Mutating a minibinder against a DUF72 protein

The chemical problem at this site is to satisfy exposed backbone groups while covering a mixed surface, where aliphatic and aromatic side chains lie near charges of both signs. The target is a DUF72 domain-containing protein from Carnobacteriaceae, possibly just one domain of it. Every structure and binding effect here is computed, and none is measured.

Target sequence: MITIGLTGWSDHETIAPDQKRKLPDYAGHFPVVELDTSFYAIPSEKNVQRWLVLTPEEFQFIPKAYGPMTTHARRPEETRSLDELFALYLKVFRPMVESNKVKAFLFQFPPLFSCVRENVDYLRKVRKLMGDLPIAVEFRHKSWFAEEFKEGTLQFLSDMHFINVVVDQPQTPDNSVPFVPV

Starting binder: MKKEELKKLIKELQEIFENENEVDPSEIIKKLAKILQKLVDQNPELEEILLEHAKSLRARIIRHGGEIYIMFSPDSLESLKKLINAMLEKAES

This is the structural model for those sequences.
């Protein structure tokens, strides 16, 4: 079964006249949304509660992990430890998890995140810090699905209970990931 | 898919494209995504076409168990048009 959603509930100027209705209007047409703004900042607890109130009980979110949690470069003012970031992120999203409205957390890793032991160990740490919560992993480095590593990568994702994310992207030597269904 | 339902979807799609320049692109994408959902719900064989064309979608495909989630960017209008046309051609054959 295929379910279709968008990477946001749109905030274009032509539909801005009723700001209170943007998310409820989206949720009237789609059962799921990918929340990308959480990549740039961990949202407030107030915003998460508002999103829950504005959507039906069966509605699902796919929150993107905050950038530093996926090894993306930190802004200089971001001085919190990794453990503090995971704890805060999980705290603000806990009401959404408890409402059964998180389909999966999207962990999109940067293009330099290659298939080496240090990065595999980091993925084990992610599994531990997230507990049993559903995690969708998106790799951007080709090494994860190179022929010599492909079966090991798929087995590792299965063992960690990670969902493999497939993304259309240009094929270049160092920053491409081939389409691989899981 | 019933022939009458396919005709309704084609007519709805034609109206969207005829009025495309008169409405917000984000509203066009929402309407096209709803048509795509109806096509896939009524025509399970079209799932394979969707997955084969994943590279042109600029979308995330999330597979978990028997569930597949396809998340489109609002900027994916032209890729979505091409996909829907390819799926309609397959459904008519």

The binder's second strand pairs with the target backbone from M1 to T7, and its first strand hydrogen-bonds to target V166. Its second and third helices cover target I2, I4, L6, H29 and F30. Each step mutates the template, meaning the best design so far, and mutations always refer to the binder.

L36H+K55E+I61F+R63K places the design far below the template in predicted binding. In the template, binder L36 lies against target I4, K55 meets target D168, I61 pairs with the backbone of target V166, and R63 grazes the surface. The mutant cannot be placed reliably, so its contacts are unknown. A polar ring at a hydrophobic contact or an acid beside D168 could be costly, but the effects cannot be separated.

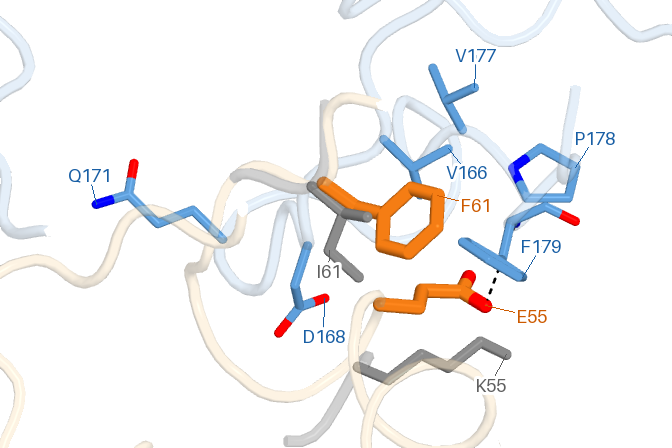
I61F and K55E near target V166, D168 and F179, with old side chains gray, new ones orange and target residues blue. Each close-up shows one of several predicted models, with close polar atoms joined by dashes; only those that persist from model to model count as bonds in the text.

For L50N, the predicted binding outlook is strongly negative. The leucine, in the third helix, rests on target I2, whereas asparagine finds no lasting partner. Binder K34 also loses its hold on target H29. I infer that a polar amide cannot replace this hydrophobic contact, which may help seat the helices.

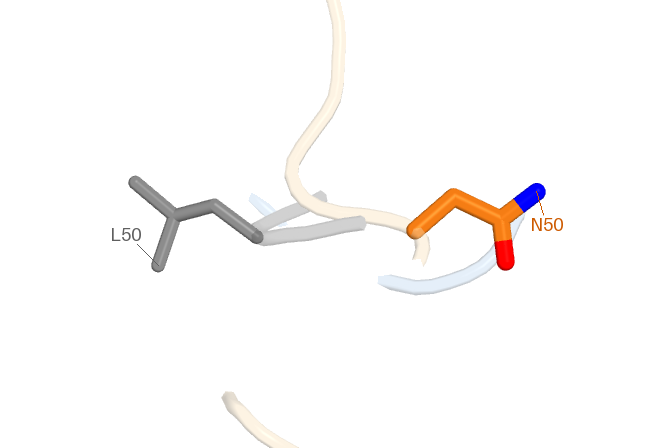
L50N, with the old binder laid onto the new pose and no target residue near enough to draw.

With I70H, the complex is predicted to hold about as before. This second-strand residue keeps its backbone hydrogen bonds to target T3 and G5 but stops touching target I2, while contacts elsewhere come and go. The preserved strand pairing probably explains the tolerance. The template keeps isoleucine.

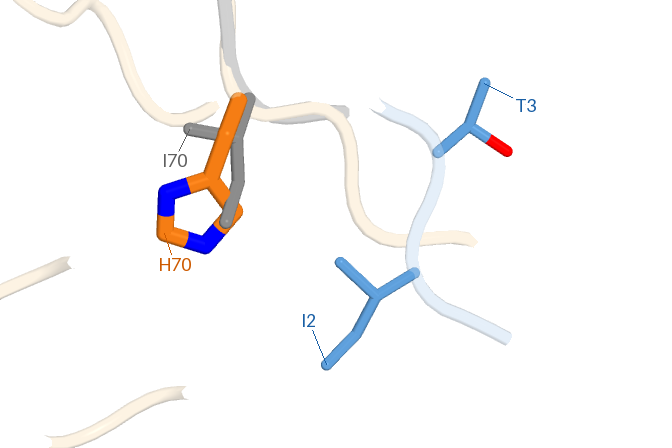
I70H beside target I2 and T3.

R63V comes out level with the template in computed binding. The first-strand arginine only brushes target I163, N164 and V182, while valine settles against target F179. Binder K30 and S73 pick up target L6 and T7, respectively, but the added contacts bring no clear benefit, and the mutation is dropped.

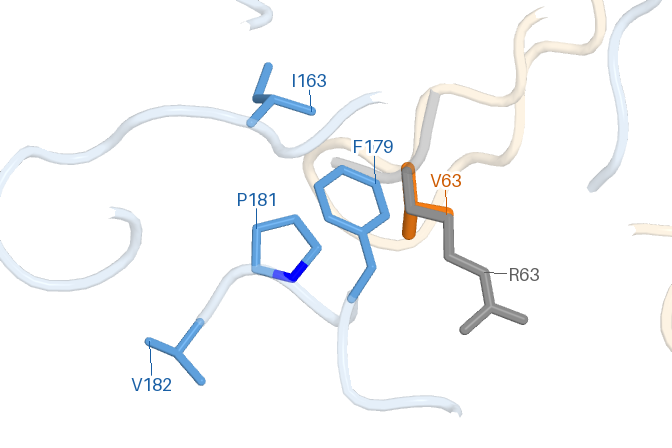
R63V with target I163, F179, P181 and V182.

The modelled outlook for L36Y+K55H+R58I+I61A is strongly negative. Beforehand, binder L36 covers target I4, loop residues K55 and R58 lie at target D168, and I61 bonds to the backbone of target V166. Afterwards there is no dependable binding arrangement to inspect. Crowding by tyrosine or alanine's weaker preference for strands might contribute, though neither is tested alone.

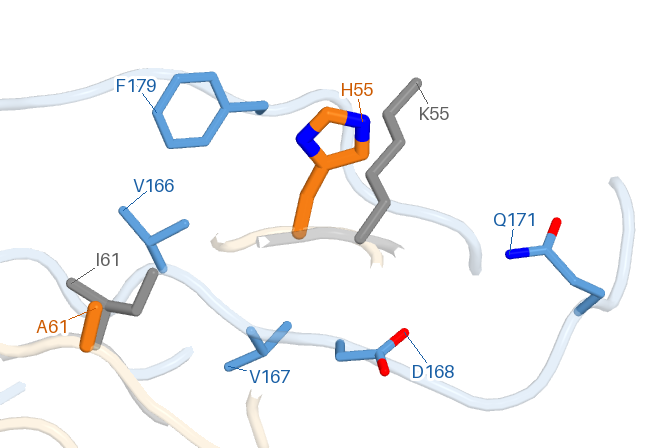
K55H and I61A near target V166, V167, D168 and F179.

Owing to K30F, the complex is predicted to strengthen. Lysine at this second-helix position touches only target F30, while phenylalanine reaches target L6, R21, Y26, H29 and F30. A broad nonpolar ring plausibly fills this aromatic-rich patch better than a flexible, charged chain. Nearby, binder E27 gains a salt bridge to target R21, and binder D24 meets target I15. This design becomes the template.

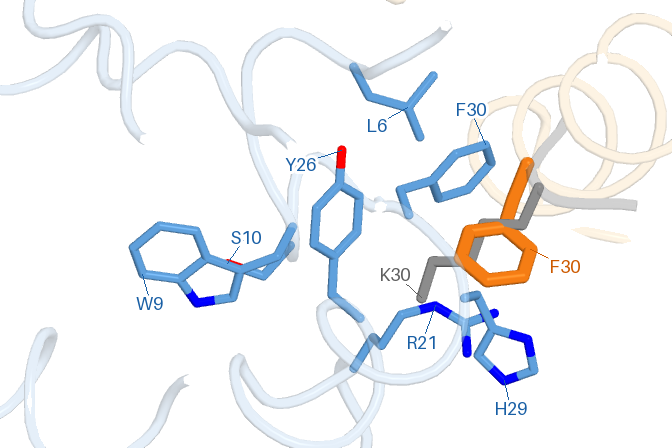
K30F among target L6, R21, Y26, H29 and F30.

Prediction puts E47N level with the new template. Here the third-helix glutamate has no persistent target contact, and asparagine leans on target I2. A small polar group probably gains little from touching isoleucine, and the mutation is not kept.

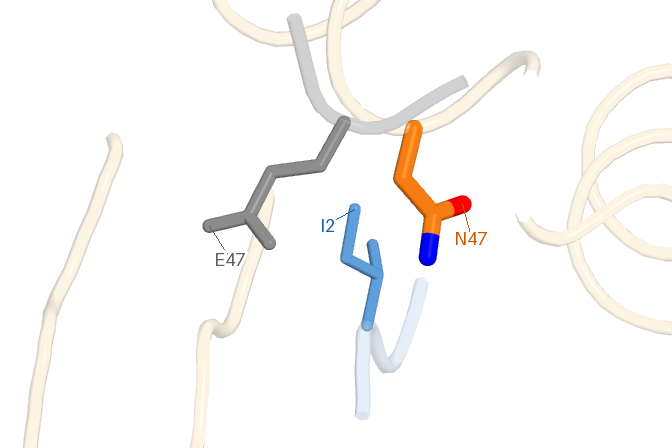
E47N next to target I2.

For K34L, the expected effect on binding is neutral. Leucine preserves this second-helix position's packing against target H29 and F30 but cannot make lysine's hydrogen bond to H29. Either that bond is worth little or nonpolar packing makes up for it. Lysine stays.

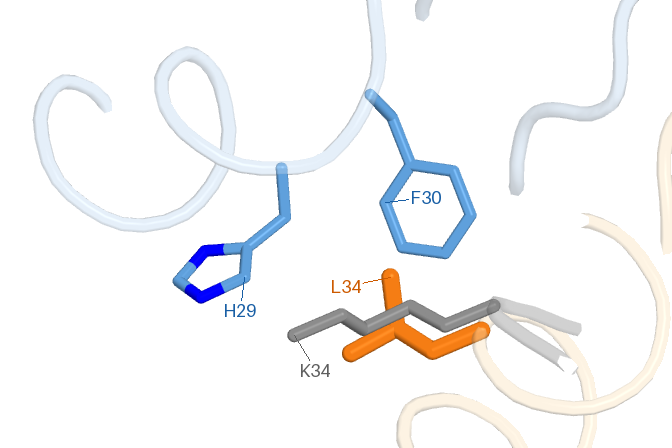
K34L beside target H29 and F30.

With M71I, the modelled complex remains about as stable as before. Both second-strand residues contact target G5, L6, E34 and I62, but the shorter, branched isoleucine exchanges target V32 and V33 for T7. It looks like an even trade, and the template is unchanged.

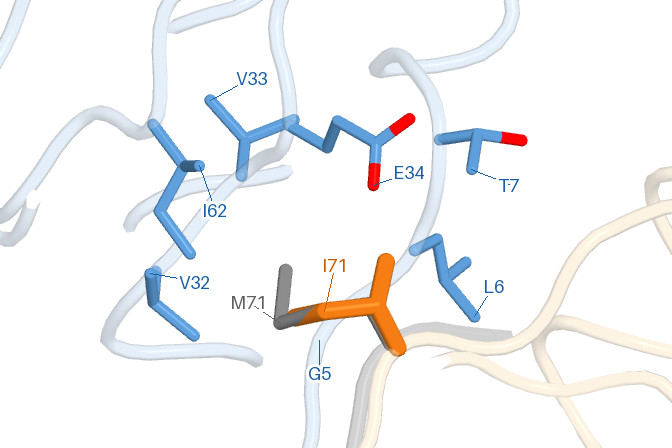
M71I with target G5, L6, T7, V32, V33, E34 and I62.

F17L+Q42N+H64D+M71I lifts predicted binding above the template. Binder positions 17 and 42, both helical, have no sustained target contact before or after, and I71 repeats the exchange just described. In the first strand, H64 rests on target I163, whereas D64 packs against target K103 and forms a salt bridge with it. Since M71I alone is neutral, that charge pair is an attractive explanation, but no step isolates it. All four mutations enter the template.

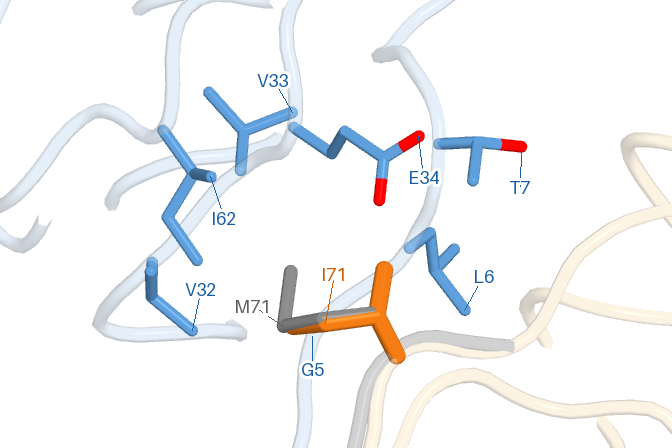
M71I, as part of the combined step, among target G5, L6, T7, E34 and I62.

The computed outlook for S73A is negative. Serine, in the loop after the second strand, sits against target T7, which alanine hardly reaches. Helix contacts also shift, with binder Q37 leaving target F30. The hydroxyl may help seat the end of the strand, although no hydrogen bond from it is evident. Serine is retained.

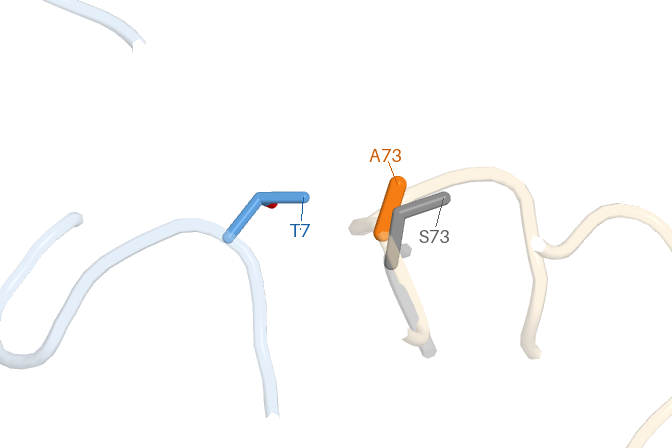
S73A next to target T7.

With F30Y+R58N+R60V+E67R, the complex is expected to weaken. Binder R60 forms salt bridges with target E34 and E138 and lies along target L106, V165 and V167; valine keeps only V165. Binder Y30 lacks phenylalanine's contact with target Y26, N58 gives up target P170, and position 67 stays peripheral. Losing the salt bridges is a plausible cause, though the other mutations may share the cost. The template stands.

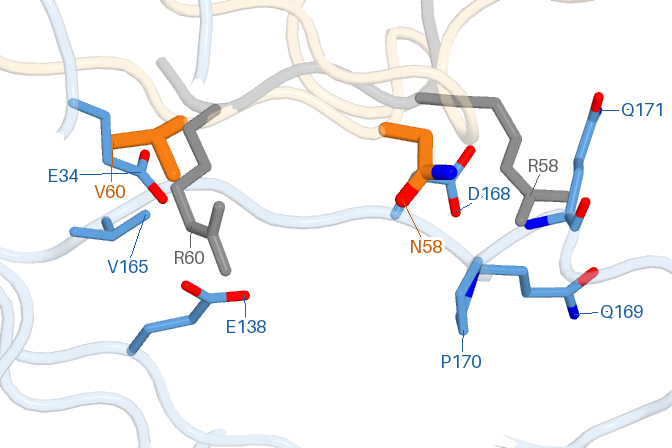
R60V and R58N near target E34, E138, V165, D168 and P170.

R63L ties with the template in predicted binding. Where arginine skims target I163 and V182, leucine makes a backbone hydrogen bond with target N164. As with valine earlier, a new contact brings no clear gain, suggesting that this side chain matters little. Arginine remains.

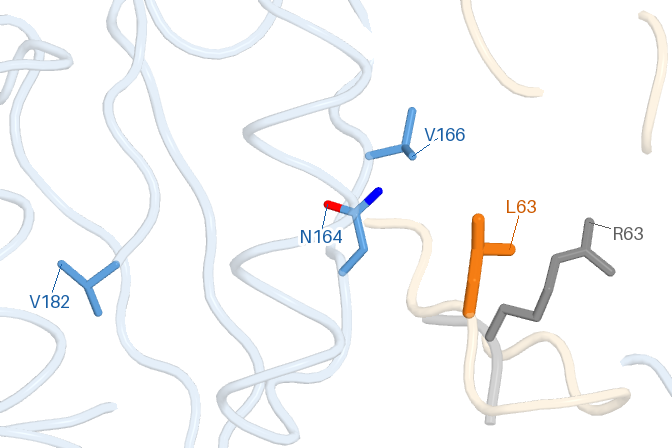
R63L with target N164, V166 and V182.

For K34Q+L36Y+Q37H+L50V, the predicted outlook is strongly negative. Binder position 34 lets go of target H29 and F30, position 37 leaves target F30 and only grazes I2 and T3, and position 50 loses target I2. Binder Y36 still covers target I4, but the salt bridge from binder E27 to target R21 disappears. The helices seem to lose their seating. The loss at position 50 echoes L50N, although this step cannot single it out.

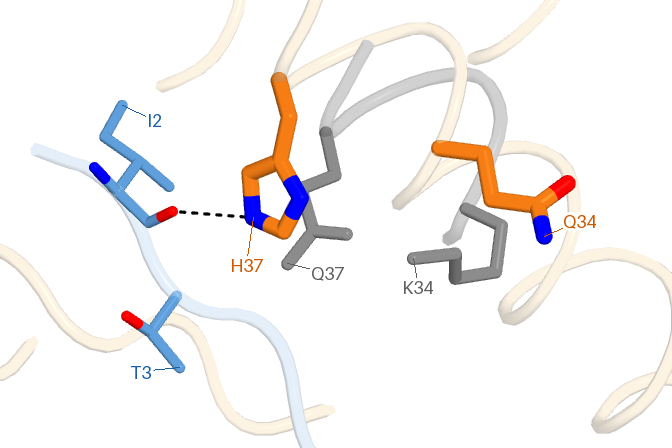
Q37H and K34Q near target I2 and T3, with the old binder laid onto the new pose.

E67D leaves the computed strength of the complex about where it was. Either acid at this second-strand position makes only glancing contact with target M1, so shortening it probably changes little. It is not carried forward.

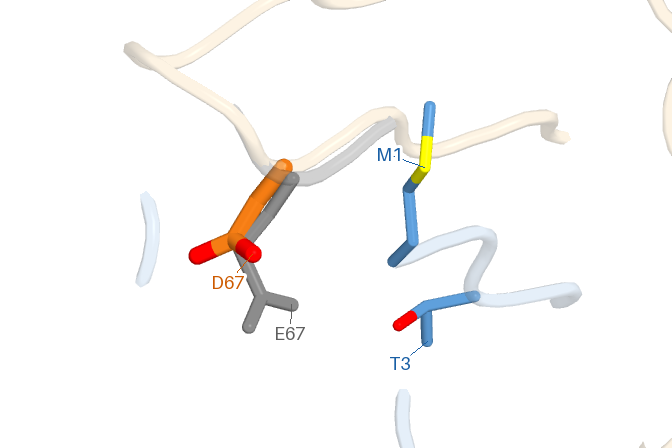
E67D beside target M1 and T3.

The best design carries F17L+K30F+Q42N+H64D+M71I. It is predicted to bind far better than the starting binder, and its interface is modelled with confidence.

Final binder: MKKEELKKLIKELQEILENENEVDPSEIIFKLAKILQKLVDNNPELEEILLEHAKSLRARIIRDGGEIYIIFSPDSLESLKKLINAMLEKAES

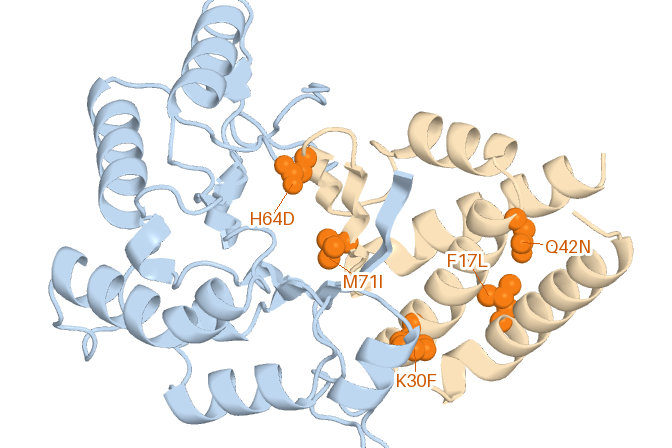
The final complex, with the target pale blue, the binder pale orange and side chains that differ from the start as orange spheres.

The predictions favor a binder that pairs its residues 68, 70 and 72 with the target's N-terminal backbone, and residue 61 with target V166, while its helices cover the adjoining hydrophobic surface. The clearest side-chain preferences, each tested alone, are phenylalanine at binder position 30 for the aromatic patch, leucine at 50 against target I2, and serine at 73 against target T7. Combined steps give more tentative support to aspartate at 64 for target K103, arginine at 60 for target E34 and E138, and leucine at 36 over target I4.

Binder positions 34, 47, 63, 67, 70 and 71 each tolerate the single mutations tried. What the predictions disfavor is a polar residue at 50, trimming serine 73 to alanine, and combinations that strip away the salt bridges at 60 or disturb several helix contacts at once.